The target is an IrrE N-terminal-like domain-containing protein from Enterococcus.

Target sequence: MEIVDLIRSLKKKFGTTDPFVLCEYLNIEVKYVDFLDNPRGRYDTILGDKIIFLSNKIKDSNDRFFICGHELGHGILHSDIASYYSLNSHSKSKTEREANQFSSLLIKELYFEDHDQYPSTVNELSSLYGLPEEYFYFLKTEKAEQCSNTDQLNAPLF

Starting minibinder sequence: MTVFEELLEKLERQGMEETDDAIAVIRDAYEYLKANSPDGKVTFRELAIGAHLFLVQAGFTDEQLRPFAKLNQ

Predicted complex (target, then binder):
Amino acid sequence: MEIVDLIRSLKKKFGTTDPFVLCEYLNIEVKYVDFLDNPRGRYDTILGDKIIFLSNKIKDSNDRFFICGHELGHGILHSDIASYYSLNSHSKSKTEREANQFSSLLIKELYFEDHDQYPSTVNELSSLYGLPEEYFYFLKTEKAEQCSNTDQLNAPLF
Amino acid sequence: MTVFEELLEKLERQGMEETDDAIAVIRDAYEYLKANSPDGKVTFRELAIGAHLFLVQAGFTDEQLRPFAKLNQ
């Protein structure tokens, strides 16, 4: 599964890569809470409801974009993962990597949406959307994949 | 029956192991929510969400907390 093709499909289907707007379309509630520390976000299913919890400390911070995108990545890619985590710790490491990659690429496209051009430097993504420096490498090595099956995006996750 | 008792019953029905530690954390969540409610009342949904988050912060695993996903069943 190519994350670049997933993001392309989301943009085609919903017209945006703003993670908060995508949550509305995907019926995922975003809820700010006072007692969530590190990590500052979390994706859960409760009472059959899909919910992203974000720390109130980031409510007015640009960091909310990357953090919401990370949890959205879990919601789209990892929503039924309990057996996955119980199998090995490498699988947990992989799912965190995928969520970070998803959010990094989503944020790159959000920048284009907001500015009608890609950023001149990757540091603009950090300052405007909260992209951590350790994930800049996702932007340099990711390539579009025309062969990716967009039918996977339309499977039961939606 | 209180929303606290209702939550414990439904979690047990969905397979949650209700140890003394888990029940104590859920009770702490209930008391916190009542204290921060304008009318002292807590809905079942509010309690389910708050209890889940308190259990996460107390170190319960996603596997242990999976029953919360099915409380509407």

All structures and effects on binding described here are a computer model's informed guesses, and none has been measured.

## Trial 1

The binder's Ala69, in helix 4, rests against the target's Thr45 and forms a backbone hydrogen bond with its Gly48. What happens with aspartate in place of Ala69?

Prediction: The variant is expected to be a far weaker binder than the starting design, which remains the running best. No reliable binding pose emerges. Where the backbones meet so closely, there is probably little room for a larger side chain, especially a charged one.

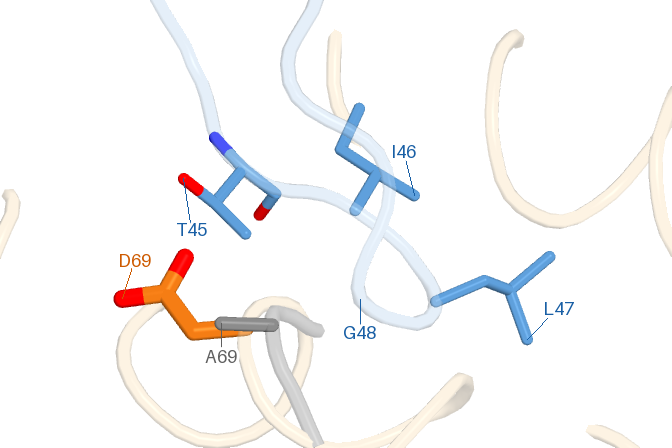
Aspartate in place of Ala69, overlaid on the earlier pose near Thr45 and Gly48, with the old side chain gray, the new one orange and target residues blue. Here and below, any dashes link polar atoms that lie close in one sampled model; the discussion ignores those that don't recur across predictions.

## Trial 2

In the binder's helix 3, Phe44 touches the target's Leu47; Ile49 touches Lys31, Ile46, Ile51 and Phe53; Leu53 touches Val33, Phe35 and Phe53; and Phe54 touches Phe35. How does the design fare with tryptophan in place of Ile49 and isoleucine in place of Phe44, Leu53 and Phe54?

Prediction: It is predicted to bind far worse, with no dependable pose, and the replacements are dropped. Tryptophan may overfill a snug hydrophobic site, and isoleucines may fit the helix poorly, but no single replacement can be blamed.

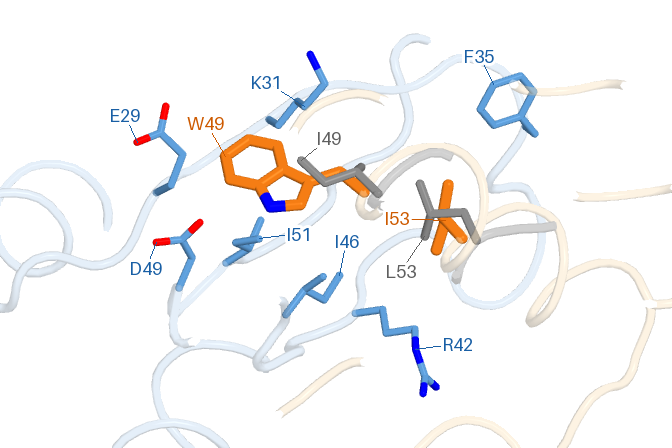
Tryptophan in place of Ile49 and isoleucine in place of Leu53, with target residues including Lys31, Phe35, Ile46 and Ile51.

## Trial 3

The binder's Thr2, in the loop at the start of the chain, makes no lasting contact with the target. What is the effect of aspartate in place of Thr2?

Prediction: The replacement is expected to enhance affinity, and the running best now carries Asp2. The aspartate also stays clear of the target, so contacts do not explain the gain. A negative charge can steady the beginning of a helix, which may help here.

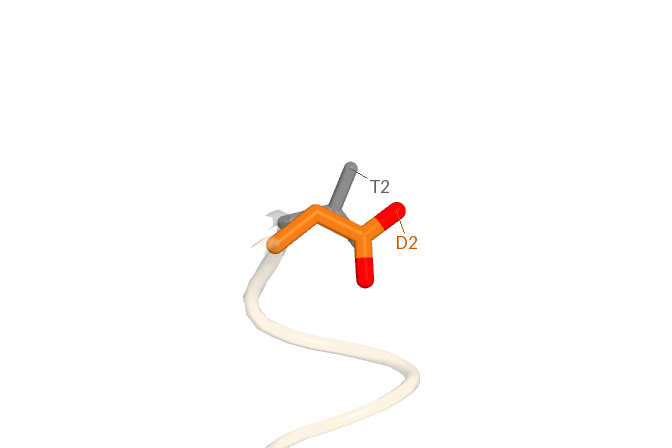
Aspartate in place of Thr2, with no target residue close enough to be drawn.

## Trial 4

The binder's Arg45 forms salt bridges with the target's Glu29 and Asp49 and, like binder Leu71, lies against Leu47. Binder Leu53 touches the target's Val33, Phe35 and Phe53, while binder Ala69 meets Thr45 and Gly48. What follows from lysine in place of Arg45, leucine in place of Ala69, and isoleucine in place of Leu53 and Leu71?

Prediction: Together they are predicted to destabilize the complex greatly, leaving no trustworthy pose, and none is kept. Lysine may span the acidic residues less well than arginine, and leucine may crowd position 69, as aspartate perhaps does. Their separate effects are unknown.

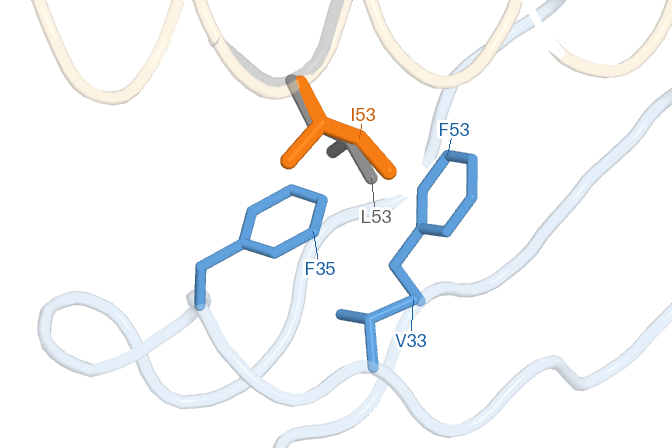
Isoleucine in place of Leu53, overlaid on the earlier pose beside the target's Val33, Phe35 and Phe53.

## Trial 5

The binder's Gln57, in helix 3, hydrogen bonds to the backbone of the target's Phe35. How does tyrosine in place of Gln57 compare?

Prediction: This variant is predicted to bind worse, so the running best keeps Gln57. The tyrosine only grazes Phe35, which seems a poor exchange for the hydrogen bond that glutamine makes in this design.

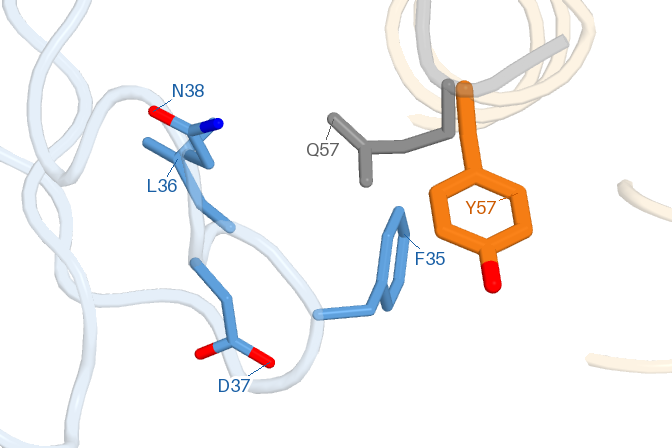
Tyrosine in place of Gln57, near the target's Phe35, Leu36, Asp37 and Asn38.

## Trial 6

The binder's Glu63, in helix 4, has no regular partner on the target. What does glutamine in place of Glu63 do?

Prediction: Expected affinity is essentially unchanged, and the running best stands. Glutamine just brushes the target's Ser86, and the charge at this peripheral position appears to matter little.

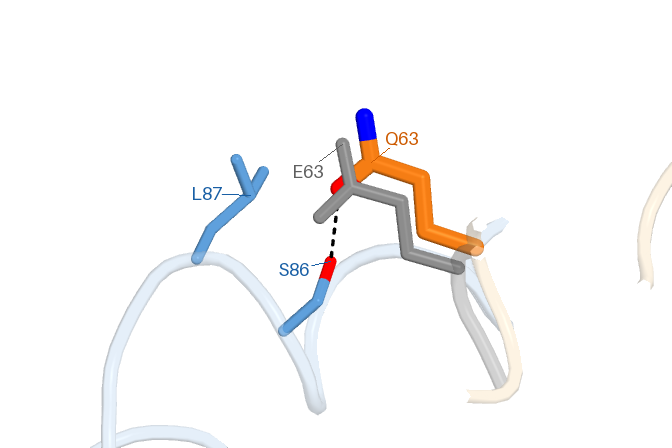
Glutamine in place of Glu63, near the target's Ser86 and Leu87.

## Trial 7

The binder's Phe68, in helix 4, shares a backbone hydrogen bond with the target's Leu47. What happens with glutamine in place of Phe68?

Prediction: The variant underperforms in silico by a wide margin and is set aside. The binder shifts, and Gln68 has no stable contact with the target. Binder Lys10 now reaches Leu47, but Arg45 leaves it, Ala69 comes off Thr45, and Gln57 loses its hydrogen bond to Phe35. Although any of these side chains permits a backbone bond, the phenylalanine ring probably holds that backbone in position.

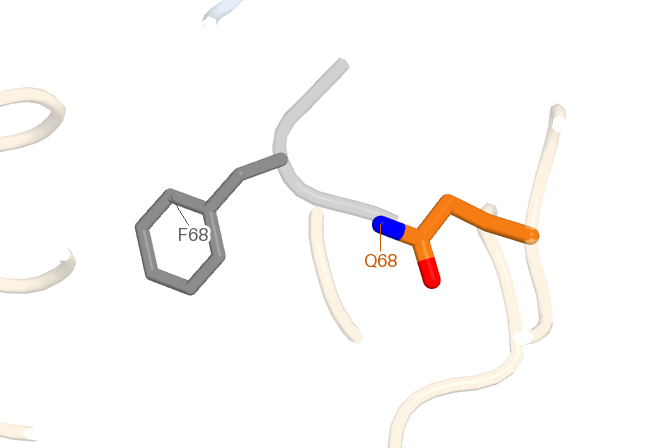
Glutamine in place of Phe68, with the old binder overlaid on the new pose and no target residue close enough to be drawn.

## Trial 8

The binder's Val56, in helix 3, sits against the target's Arg42. What is the result of leucine in place of Val56?

Prediction: Affinity is expected to be sharply reduced, and no credible pose is found. Val56 stays. The space beside Arg42 may be too tight for a longer side chain, even a chemically similar one.

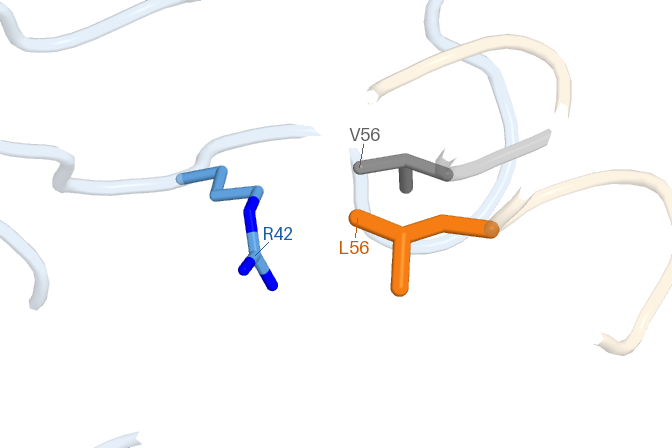
Leucine in place of Val56, beside the target's Arg42.

## Trial 9

The binder's Asn72, in the final loop, touches the target's Leu47 and hydrogen bonds to its backbone. How does the design respond to tryptophan in place of Asn72?

Prediction: It is expected to be a much weaker binder, without a well-defined pose, so Asn72 is retained. The bulky ring likely cannot reproduce the fit of the compact amide against this target loop.

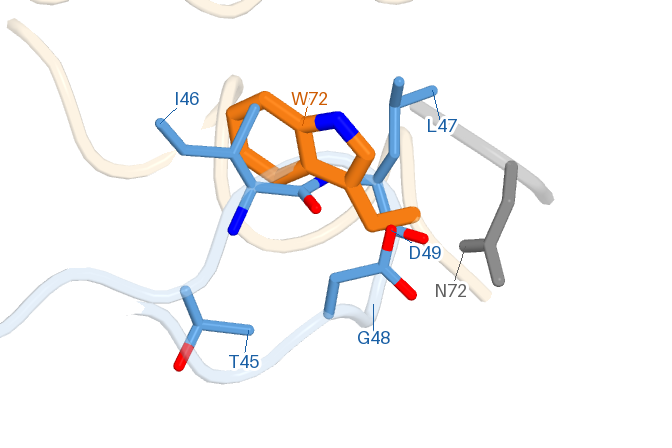
Tryptophan in place of Asn72, overlaid on the earlier pose near target residues Thr45 to Asp49.

## Trial 10

The binder's His52, in helix 3, hydrogen bonds to the target's Asp44 and lies against both Asp44 and Ile46. What comes of phenylalanine in place of His52?

Prediction: The variant is predicted to bind better and becomes the running best. Phe52 still touches Asp44 and Ile46 and also reaches the target's Arg42 and Phe53. Its own hydrogen bond is gone, as is the one from binder Gln57 to Phe35. Broader packing by a nonpolar ring across the target's strands apparently outweighs those losses.

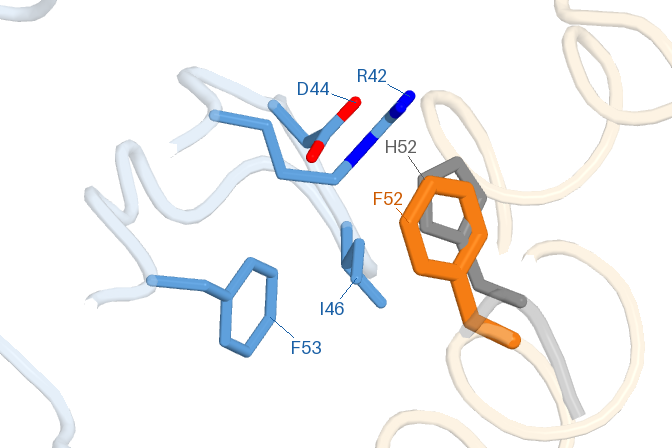
Phenylalanine in place of His52, among the target's Arg42, Asp44, Ile46 and Phe53.

## Trial 11

The binder's Gln57 now simply leans on the target's Phe35, while binder Thr43, Glu63 and Lys70 make no persistent target contact. What happens with serine in place of Thr43, glutamine in place of Glu63, and tyrosine in place of Gln57 and Lys70?

Prediction: The combination outperforms the running best in silico, and all four replacements are carried forward. Tyr57 lies against Phe35, Gln63 skims Ser86, and Ser43 and Tyr70 stay off the target. Tyrosine may cost less than in trial 5 because Gln57 no longer has a hydrogen bond to lose. Still, the gain cannot be assigned to any one replacement.

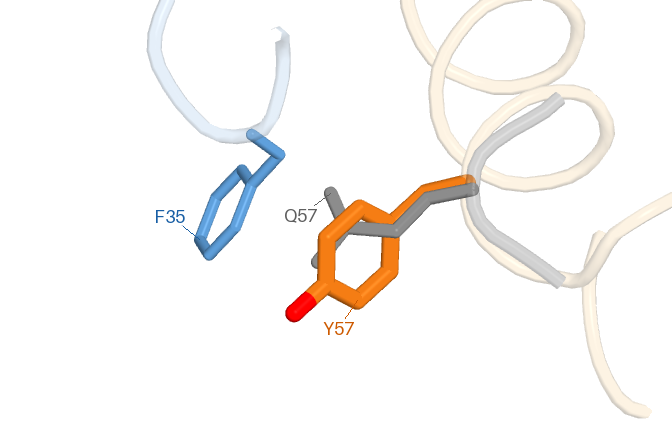
Tyrosine in place of Gln57, beside the target's Phe35.

## Trial 12

The binder's Arg66, in helix 4, makes only glancing contact with the target's Ala82. What is the effect of aspartate in place of Arg66?

Prediction: The replacement is predicted to destabilize the complex severely, with no reliable pose, and is not adopted. So faint a contact does not explain this. Arginine's charge or long side chain may support the binder's own structure.

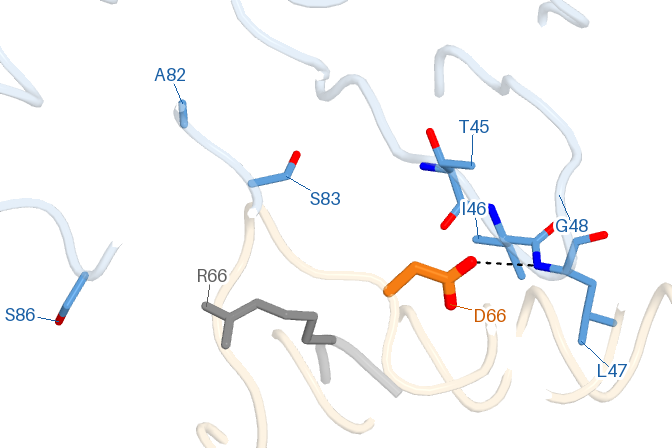
Aspartate in place of Arg66, with target residues including Thr45, Ala82, Ser83 and Ser86.

## Trial 13

The binder's Tyr32 grazes the target's Phe35, and binder Arg66 grazes Ala82. Binder Leu53 touches the target's Val33 and Phe53, and the backbone of binder Phe68 bonds to Leu47. How does the design fare with leucine in place of Tyr32 and Phe68, isoleucine in place of Leu53, and glutamate in place of Arg66?

Prediction: It is predicted to bind much worse, no convincing pose appears, and the running best is unchanged. Trials 7 and 12 make the losses of Phe68 and Arg66 plausible causes. Ile53 appears only in poorly faring combinations, but is never tested alone.

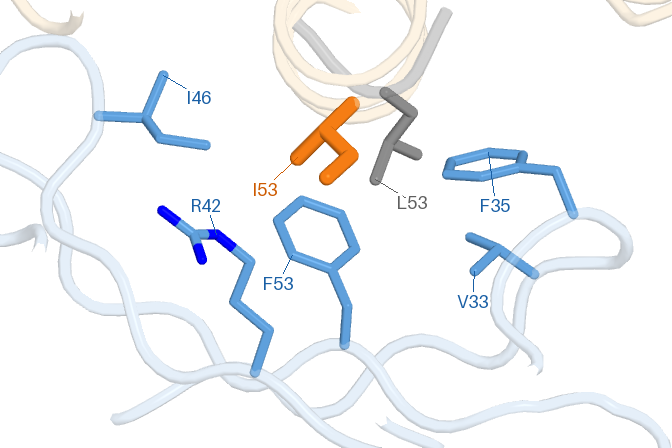
Isoleucine in place of Leu53, with target residues including Val33, Phe35 and Phe53.

## Trial 14

In the running best, the binder's Asn72 rests on the target's Leu47 without its earlier hydrogen bond. What does serine in place of Asn72 do?

Prediction: It is expected to reduce affinity greatly, so Asn72 stays. Serine still touches Leu47, leaving the drop unexplained by contacts. Since both a smaller and a larger residue fare badly, asparagine's particular shape may suit this loop.

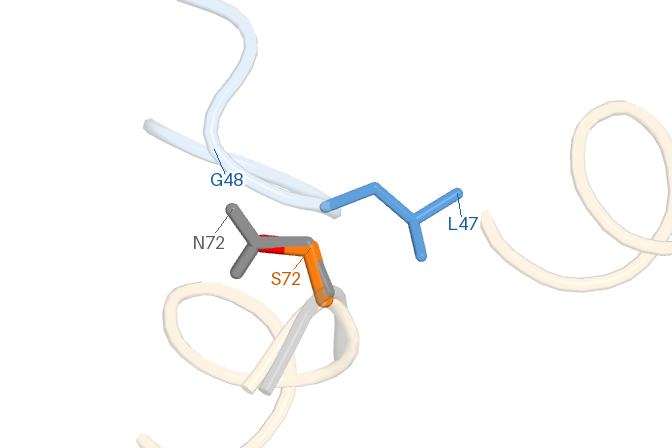
Serine in place of Asn72, near the target's Leu47 and Gly48.

## Trial 15

The binder's Leu71, in the final loop, lies against the target's Leu47. What happens with tyrosine in place of Leu71?

Prediction: The variant performs about equally in silico, and the running best keeps Leu71. Tyr71 lightly brushes Leu47 and Gly48. Binder Asn72 comes away from Leu47 while binder Lys10 moves onto it, so the changes may roughly cancel.

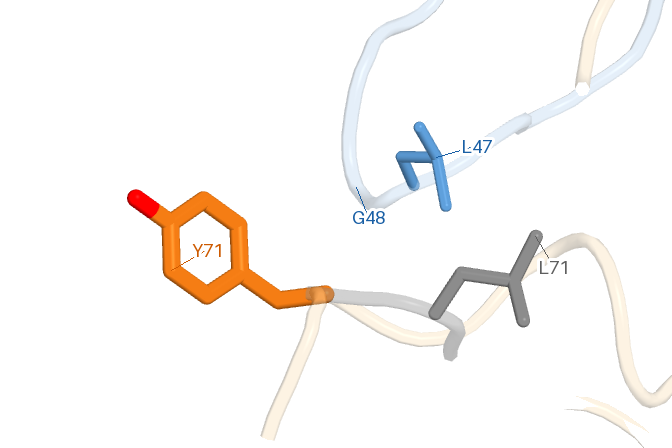
Tyrosine in place of Leu71 near the target's Leu47 and Gly48, with the old binder overlaid on the new pose.

## Trial 16

The binder's Ala48 touches the target's Leu47, Val56 touches Arg42, Arg66 skims Ala82, and Phe68 makes its backbone bond with Leu47. What follows from asparagine in place of Arg66 and tryptophan in place of Ala48, Val56 and Phe68?

Prediction: The variant is expected to be a far weaker binder, with no dependable pose, and is discarded. Three large rings probably crowd the interface, and losing Arg66 may add to the harm, though these effects cannot be separated.

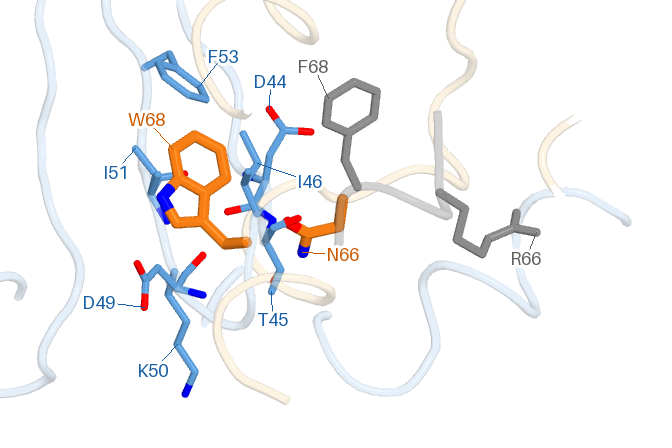
Tryptophan in place of Phe68 and asparagine in place of Arg66, overlaid on the earlier pose near target residues including Asp44, Thr45 and Ile46.

## The resulting design

The best design overall comes from trial 11 and carries Asp2, Ser43, Phe52, Tyr57, Gln63 and Tyr70. It is predicted to bind far better than the start, with a confidently modelled interface.

Final sequence: MDVFEELLEKLERQGMEETDDAIAVIRDAYEYLKANSPDGKVSFRELAIGAFLFLVYAGFTDQQLRPFAYLNQ

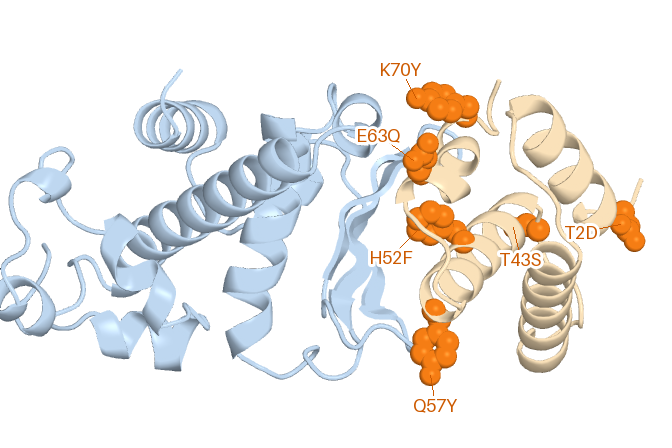
The whole final complex, with the target pale blue, the binder pale orange and side chains that differ from the start as orange spheres.

## What this target wants

The predictions favor a binder whose helix 3 lays closely fitting nonpolar side chains across the target's strands. Binder Ile49 covers the target's Ile46, Ile51 and Phe53, binder Leu53 covers Val33 and Phe53, and position 52 does better with phenylalanine than with histidine. Beside the target's Arg42, compact valine is preferred at 56. Tyrosine at 57 rests on the target's Phe35, but is favored only alongside other replacements. Complementary charges complete this surface, with binder Arg45 pairing with Glu29 and Asp49, and binder Asp62 with Arg42.

The target's Leu47 loop is the other anchor. Binder Phe44, Arg45, Ala48, Leu71 and Asn72 surround Leu47, while Phe68 and Ala69 bond backbone to backbone with Leu47 and Gly48. The predictions favor keeping phenylalanine at 68, small alanine at 69 and asparagine at 72, whereas position 71 tolerates tyrosine.

They argue against extra bulk at 56, 69 and 72, against an acid in place of Arg66, and against giving up a hydrogen bond without gaining packing. Positions with little or no target contact can still matter, as the preferences for Asp2 and Arg66 suggest.